Designing a nanobody against YtxJ

The starting design is a nanobody that sits against a largely helical patch of its target, the bacillithiol system redox-active protein YtxJ from Flavobacteriaceae. Every structure and binding effect here is computed, not measured.

Target sequence: MGFFDQLFNVKPTQTDEASKASEFTWRTLDGLSQLDAVEKLSEEKLVVIFKHSVSCGISNMVWHQFQNEIDFNNDHIEMLYLDLLAHRDVSNEITQRFQVLHQSPQILVIKNGEVLHHASHSAIRLSNIKKFLPESDS

Starting nanobody: QVQLVESGGGLVRTGGSLRLSCAASGSINKRLFFKWYRQAPGLQREWIATIPPNGTVSYASSVEGRFTGSRENEETVYLYLNNLEPEDTAVYYCEVLDLQTIELYWGQGTQVTVSS

The two are predicted to dock like this:
């Protein structure tokens, strides 16, 4: 098994752990009208916007690494995927509304209409999101 | 695609009661956050109550103890307005947040008028 196979061909573990946890689902962010909903939802849950460029190798690598790290459900967080190439209007509105300079790839962590954390490129780490979540009881 | 219908408004005397309803249709997932707001003439829209898909109803301090929110099912909620006062006169709006699609919807509102 080659080192690059491990790096780029990470397979999710589909054992008893996956079957016992509540399913985690990404949401799609593809419309300007959803940004009002994002602000309202952030009053109730942590909201993360992941801005991704499908044509960029670094963006793809960061996104796949990030996905493979997810080990929680949607009880306390919603994660929204934004395709930057398809939805520039949404990306531009995020910059205007949240006052965070656009980067690709980029995350924004939002609660109560405010950005608690943002990161781009290799600085995107799930550990920087999990610190805003309640401690797991189980 | 979600459509909202508020109903149950009307004219009542001070001390009277009304039941407002909000019915949503067209949600695929039925994971809906309902909120009630009201807007009196010349004032900003005021949050009244939040009815989550699961969990405890929360209220604004101005109506706590007099208003009760409840959920009939995944698509329909009520707001019971008790001990109404003239300052409760407003258009009452239902807001729905669909957690699957991340979309926000507003109803057209229902008028509540409390005569002194």
């Amino acid at each position: 098994m080659g080192f690059f196979d491990q790096l780029f061909n990470v397979k999710p573990t589909q054992t008893d752990e996956a079957s016992k946890a509540s399913e985690f689902t990404w949401r799609t962010l593809d419309g300007l009208s959803q940004l009002d909903a994002v602000e309202k939802l952030s009053e109730e849950k942590l909201v993360v916007i992941f801005k991704h460029s499908v044509s960029c190798g670094i963006s793809n690598m960061v996104w796949h690494q990030f996905q493979n790290e997810i080990d929680f459900n949607n009880d306390h967080i919603e994660m929204l995927y934004l395709d930057l190439l398809a939805h520039r209007d949404v990306s531009n509105e995020i910059t205007q509304r949240f006052q965070v300079l656009h980067q690709s790839p980029q995350i924004l962590v939002i609660k109560n209409g405010e950005v608690l954390h943002h990161a781009s490129h290799s600085a995107i780490r799930l550990s920087n999101i999990k610190k805003f979540l309640p401690e797991s009881d189980s | 695609q979600v459509q909202l219908v508020e109903s149950g408004g009307g004219l009542v005397r001070t001390g009277g009661s009304l039941r407002l309803s909000c019915a949503a249709s067209g949600s695929i997932n039925k994971r809906l956050f309902f909120k009630w707001y009201r807007q009196a003439p010349g004032l900003q829209r005021e949050w009244i109550a939040t009815i989550p898909p699961n969990g405890t109803v929360s209220y604004a301090s101005s109506v706590e103890g007099r208003f009760t929110g409840s959920r009939e099912n995944e698509e329909t909620v009520y707001l019971y307005l008790n001990n109404l006062e003239p300052e409760d006169t407003a258009v009452y709006y239902c807001e729905v947040l669909d957690l699957q699609t991340i979309e926000l919807y507003w109803g057209q509102g229902t008028q509540v008028t409390v005569s002194s």

Residues are numbered sequentially along each chain, without an antibody numbering scheme. The nanobody's third binding loop, CDR3, lays Leu97, Ile102 and Leu104 around the target's Ala37, with Ile102 also reaching the target's strand residues Arg27 and Leu80. Charges flank this patch. The nanobody's Lys35 forms salt bridges with target Glu43 and Glu44, while its Glu95 and framework Tyr37 hold target Lys40.

1. The first trial makes the changes F33Y and L97I. Phe33 in CDR1 rests on target Glu44, and Leu97 on target Ala37 and Leu41. Predicted binding is stronger, and this becomes the current lead. Tyr33 spans target Leu41, Glu44 and Lys45, Ile97 sits against Lys40 and Leu41, and the nanobody's Thr50 gains a hydrogen bond to Glu44. Broader coverage of the helix may explain the gain, though either change could be responsible.

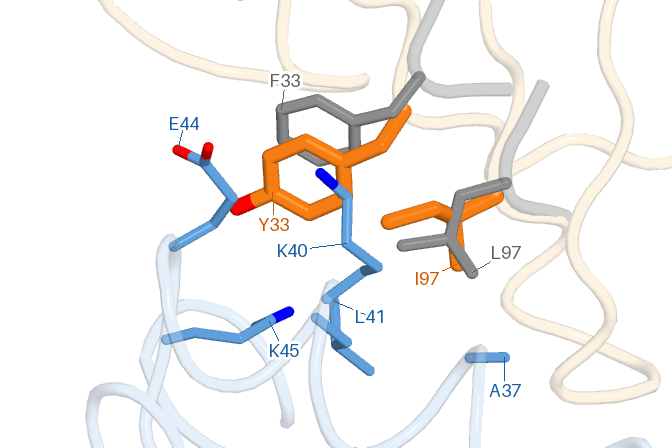
F33Y and L97I, with old side chains in gray, new ones in orange, and target Ala37, Lys40, Leu41, Glu44 and Lys45 in blue. Dashes in these pictures mark polar contacts in a single prediction; a bond that most other predictions lack is treated as absent in the text.

2. Next come L99D and E103Q in CDR3. Leu99 touches target Leu41 and makes a backbone hydrogen bond to Arg27, while Glu103 hydrogen-bonds to target Ser33. The pair is predicted to stabilize the complex and is carried forward. Asp99 keeps the leucine's contacts and adds a salt bridge to target Lys45, whereas Gln103 only grazes the surface. The bridge plausibly outweighs placing Asp99 against the target's similarly charged Glu78.

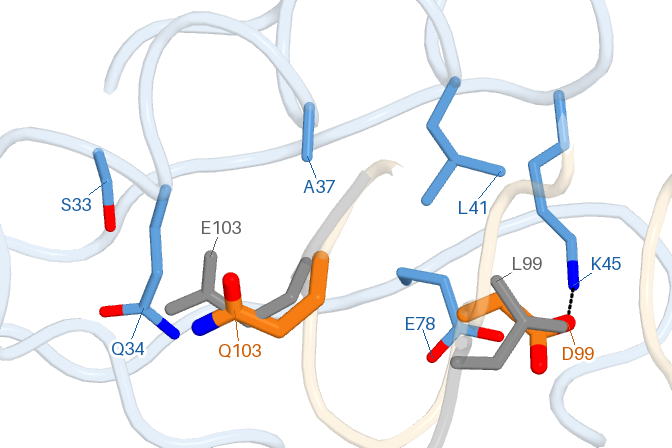
L99D and E103Q beside target Ser33, Leu41, Lys45 and Glu78.

3. Q100P and I102T alter two residues that lean on target Arg27, with Ile102 also contacting Gln34, Ala37 and Leu80. Predicted binding is far weaker, so the current lead stands. No reliable binding arrangement emerges. Proline may distort the loop, and threonine may be too small and polar for the isoleucine's site.

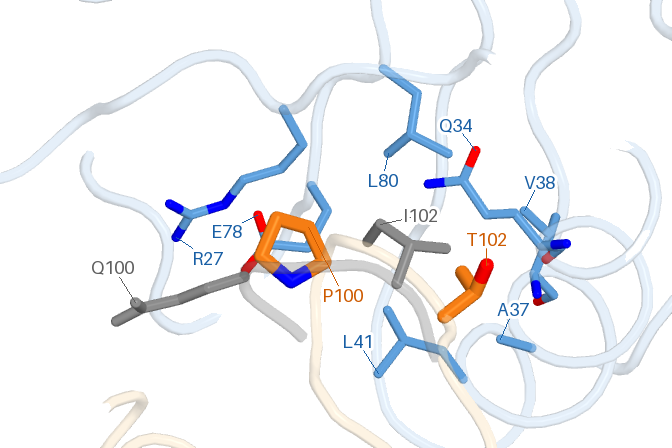
Q100P and I102T overlaid on the current lead's pose, near target Arg27, Gln34, Ala37 and Leu80.

4. This trial combines R31I and L104D. Arg31 in CDR1 pairs with target Asp75 and lies near Lys45, while Leu104 covers target Asp36, Ala37 and Lys40. The changes are predicted to destabilize the complex severely and are dropped. The variant cannot be placed with confidence, but losing a salt bridge and putting an acid beside target Asp36 are both plausible costs.

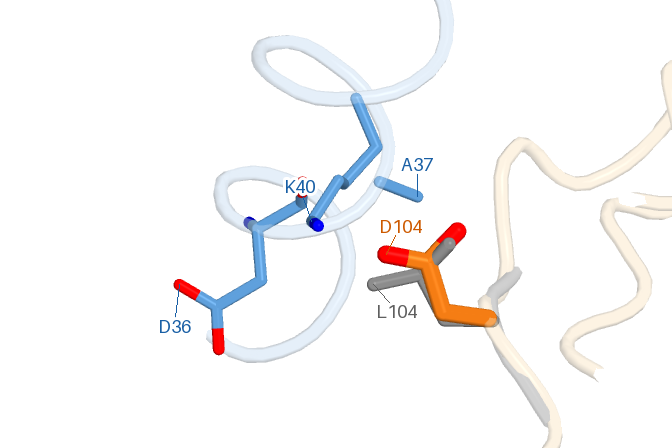
L104D overlaid on the current lead's pose, with target Asp36, Ala37 and Lys40.

5. T101S and I102S put two serines in CDR3. Thr101 makes a backbone hydrogen bond to target Gln34, and Ile102 spans the target's helix and strands. The result is much weaker predicted binding, with no dependable pose. Serine could in principle keep a backbone bond, so suspicion falls more on the loss of the isoleucine's nonpolar bulk.

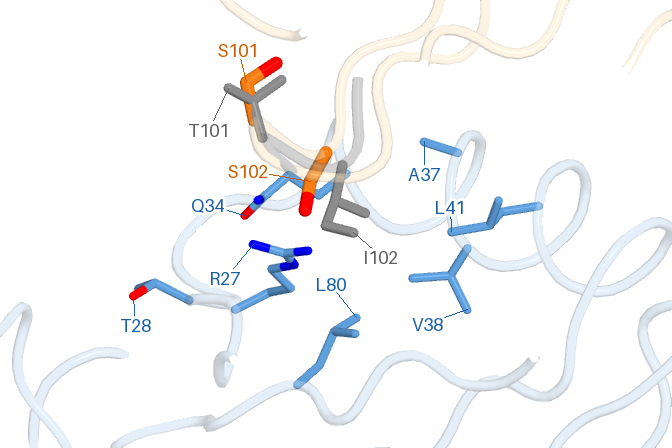
T101S and I102S superimposed on the current lead, beside target Arg27, Gln34, Ala37 and Leu80.

6. I97L and D99L restore two starting residues. Ile97 lies against target Lys40 and Leu41, and Asp99 bridges to target Lys45. Binding is predicted to be weaker, and neither change is kept. Leu97 shifts toward target Ala37, Leu99 cannot form the salt bridge, and the nanobody's Tyr33, Gln100 and Ile102 each lose some packing. A new hydrogen bond from Gln103 to target Ser33 apparently does not compensate.

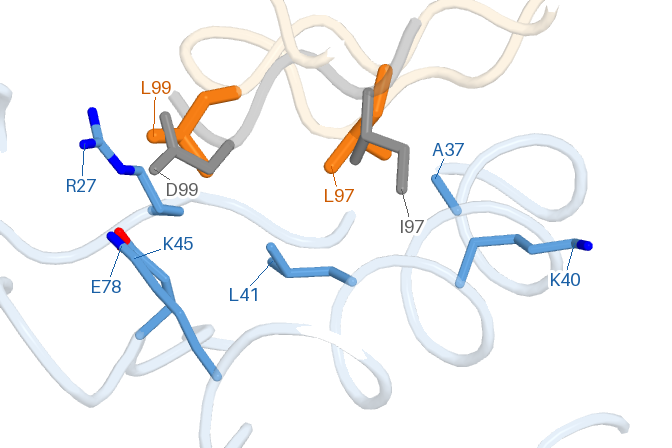
I97L and D99L among target Ala37, Lys40, Leu41, Lys45 and Glu78.

7. D99H replaces the acid paired with target Lys45, and I102S shortens the side chain reaching target Ala37 and Leu80. Together they are predicted to destabilize the complex greatly. The modelled placement is too uncertain to read, but the variant probably gives up both a charge pair and hydrophobic packing.

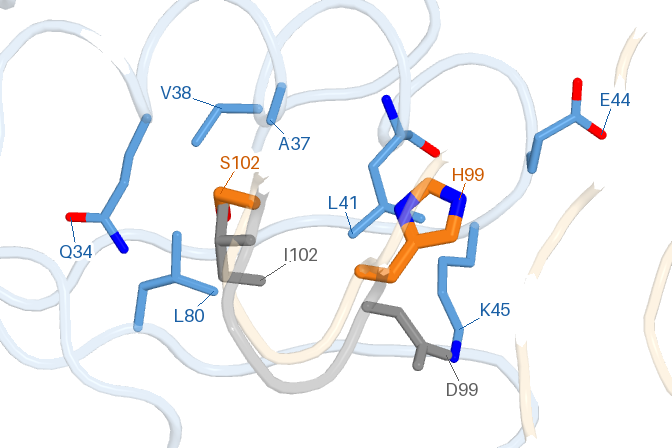
D99H and I102S overlaid on the current lead's pose, near target Ala37, Leu41, Lys45 and Leu80.

8. I97V and I102N change the isoleucine on target Lys40 and Leu41 and the one on target Ala37 and Leu80. Predicted binding is far weaker than the current lead's, and no convincing pose appears. Valine has less reach, and asparagine's amide likely suits the partly nonpolar surface poorly.

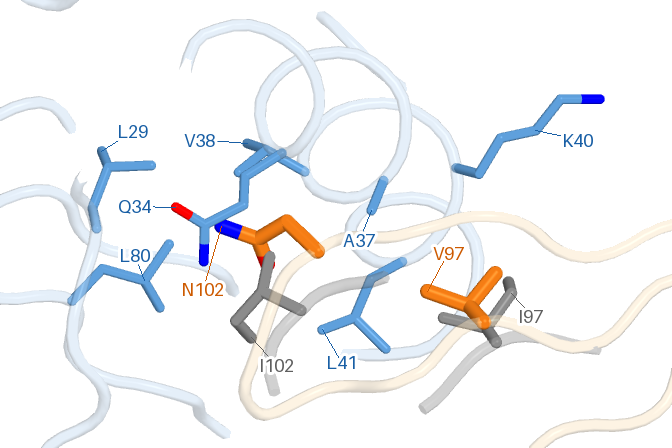
I97V and I102N superimposed on the current lead, with target Ala37, Lys40, Leu41 and Leu80.

9. K35R and S58R introduce two arginines. Lys35 in CDR1 pairs with target Glu43 and Glu44, while Ser58 in CDR2 has no consistent contact. Predicted binding comes out stronger, making this the current lead. Arg35 keeps both bridges and hydrogen-bonds to the backbone of target Lys40, despite that residue's positive charge. Arg58 adds a bridge to target Glu44. Arginine's long reach and multiple hydrogen-bond donors seem to suit this acidic end of the helix, though the two contributions cannot be separated.

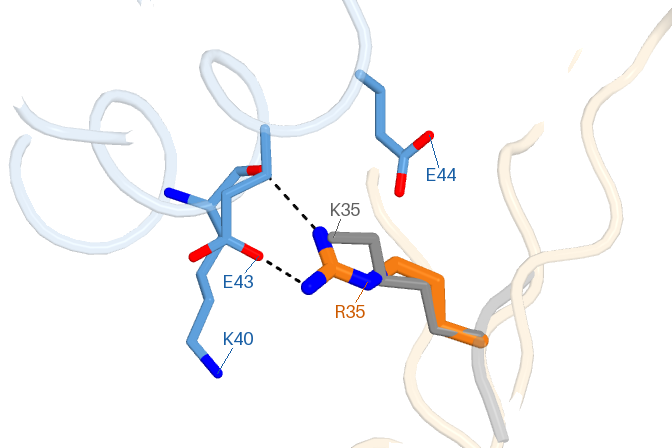
K35R beside target Lys40, Glu43 and Glu44.

10. R58F and I102L exchange the arginine on target Glu44 for an aromatic ring, and the isoleucine on target Ala37 and Leu80 for its isomer. The prediction is much weaker binding, without a trustworthy pose. Phenylalanine cannot make the salt bridge, and leucine's different branching may fit poorly, so hydrophobicity alone might not be enough at position 102.

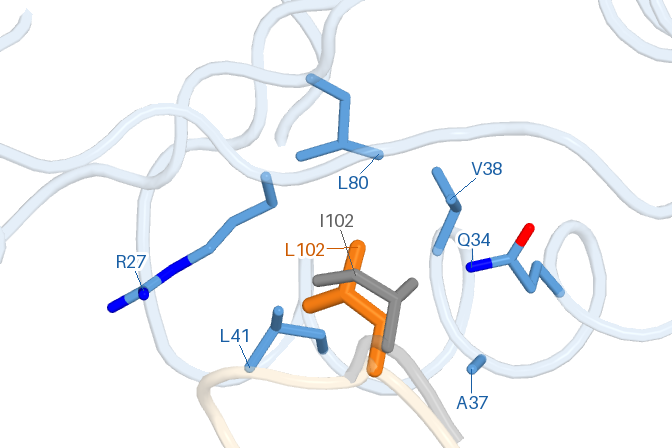
I102L overlaid on the current lead's pose, near target Arg27, Gln34, Ala37 and Leu80.

11. R35K and L104K place lysines where Arg35 engages target Lys40, Glu43 and Glu44 and where Leu104 covers target Asp36, Ala37 and Lys40. This is predicted to destabilize the complex sharply, leaving the pose unresolved. Lys35 is compatible with the earlier interfaces, so the likelier cause is Lys104, which would put a positive charge beside target Lys40.

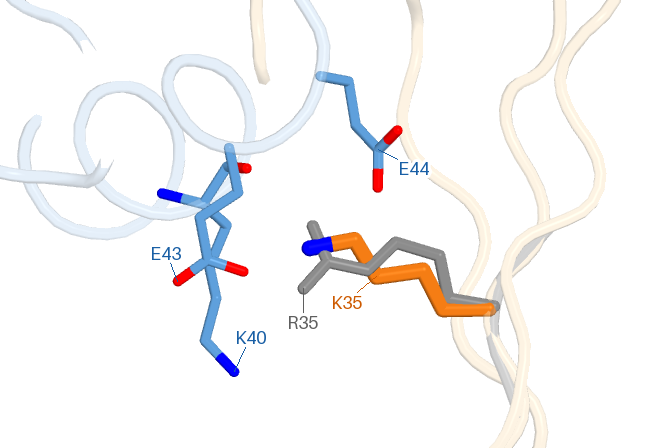
R35K superimposed on the current lead, with target Lys40, Glu43 and Glu44.

12. T50N and I97W enlarge two side chains. Thr50 in CDR2 touches and hydrogen-bonds to target Glu44, and Ile97 rests on target Lys40 and Leu41. Computed binding is far weaker. There are no reliable contacts to inspect, but tryptophan may crowd the helix, and asparagine may miss the threonine's hydrogen bond.

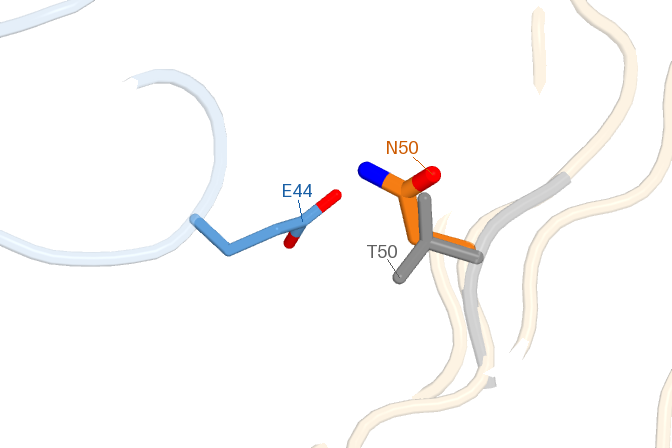
T50N overlaid on the current lead's pose, beside target Glu44.

13. T50D and D99G act on the threonine bonded to target Glu44 and the aspartate paired with target Lys45. The combination is predicted to destabilize the complex substantially. Asp50 sits close to the negative Glu44, and the nanobody's Arg58 loses its bridge there. Gly99 retains only the backbone bond to target Arg27. Repulsion and lost salt bridges probably outweigh a new hydrogen bond from Tyr33 to target Lys45.

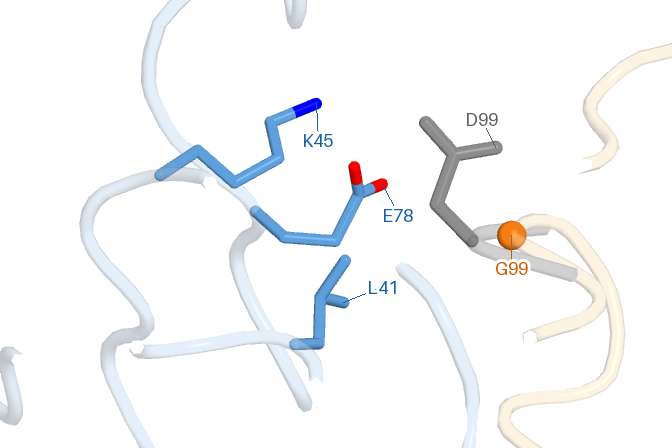
D99G with target Leu41, Lys45 and Glu78.

14. T50I removes the hydroxyl facing target Glu44, while I97Q puts a polar residue in place of the isoleucine on target Lys40 and Leu41. Predicted binding is much weaker, and the nanobody's position is uncertain. Each change may mismatch its surroundings, one forfeiting a hydrogen bond and the other nonpolar packing.

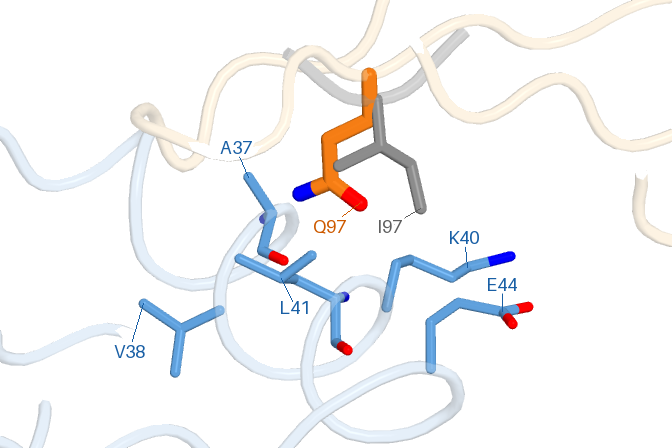
I97Q superimposed on the current lead, near target Ala37, Lys40 and Leu41.

15. I97L and D99L return, now alongside Arg35 and Arg58. Beforehand, Ile97 still contacts target Lys40 and Leu41, and Asp99 still pairs with target Lys45. Once again, predicted binding is weaker. As in trial 6, Leu97 trades Lys40 for Ala37, the Lys45 bridge disappears and neighboring packing thins. This suggests the arginines cannot make up for what the pair removes.

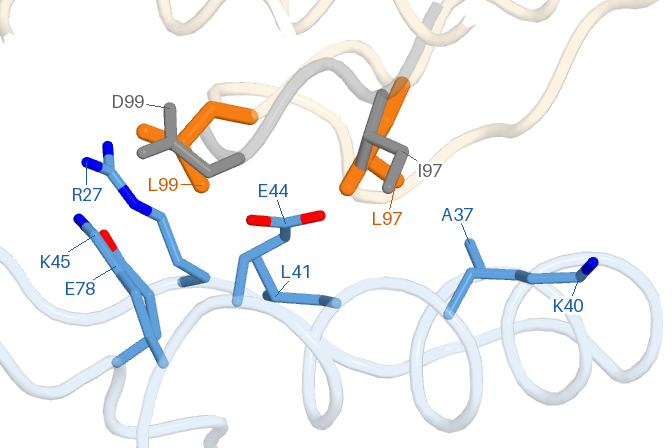
I97L and D99L beside target Arg27, Ala37, Lys40, Leu41, Lys45 and Glu78.

16. T101S and I102T alter the residue whose backbone bonds to target Gln34 and its neighbor on target Arg27, Gln34, Ala37 and Leu80. They are predicted to destabilize the complex heavily, so the current lead stays. No credible pose results. Threonine branches as isoleucine does, which suggests that branching without the nonpolar bulk is insufficient.

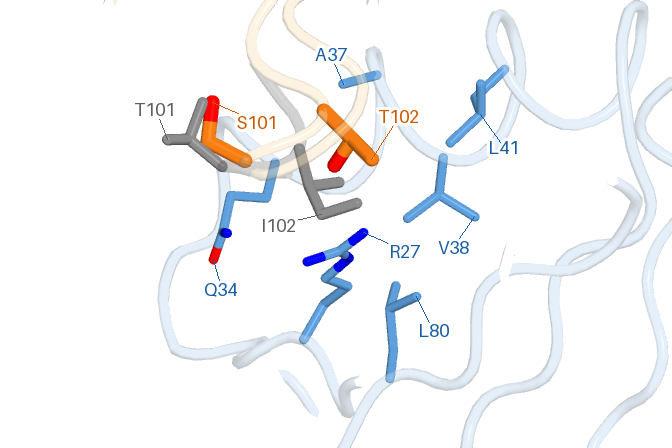
T101S and I102T overlaid on the current lead's pose, with target Arg27, Gln34, Ala37 and Leu80.

The best design overall comes from trial 9 and carries F33Y, K35R, S58R, L97I, L99D and E103Q. Its predicted binding is far stronger than the starting nanobody's, and its interface is modelled with confidence.

Final nanobody: QVQLVESGGGLVRTGGSLRLSCAASGSINKRLYFRWYRQAPGLQREWIATIPPNGTVRYASSVEGRFTGSRENEETVYLYLNNLEPEDTAVYYCEVIDDQTIQLYWGQGTQVTVSS

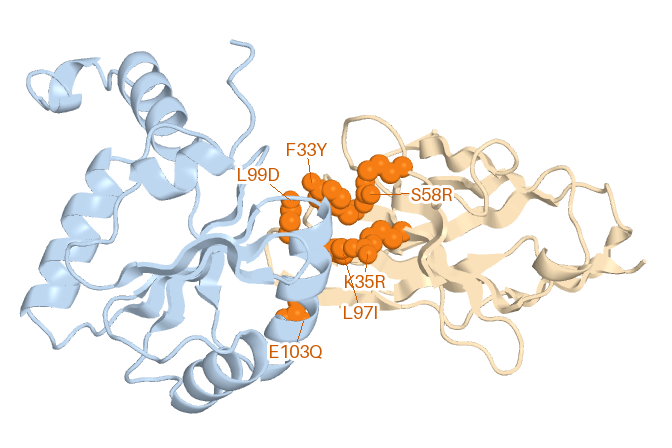
The whole final complex, with the target in pale blue, the nanobody in pale orange and the side chains that differ from the start as orange spheres.

Against this target, the predictions favor a nonpolar center bordered by matched charges. The nanobody's Ile97, Ile102 and Leu104 supply medium-sized aliphatic side chains over target Ala37, Lys40, Leu41 and Leu80. Ile102 looks especially worth preserving: every variant replacing it, even with leucine, has far weaker predicted binding, although each also carries a second change.

Around that center, the favored design meets the target's Glu43 and Glu44 region with positive Arg35 and Arg58, a hydroxyl from Thr50 and an aromatic ring from Tyr33. It answers target Lys40 with Glu95 and Tyr37, target Lys45 with Asp99, and target Asp75 with Arg31. Since all changes come in pairs, these individual roles remain inferences. The predictions argue against polar or charged residues in the nonpolar center, a very bulky residue at 97, proline at 100, an acid facing target Glu44, and giving up the salt bridge to target Lys45.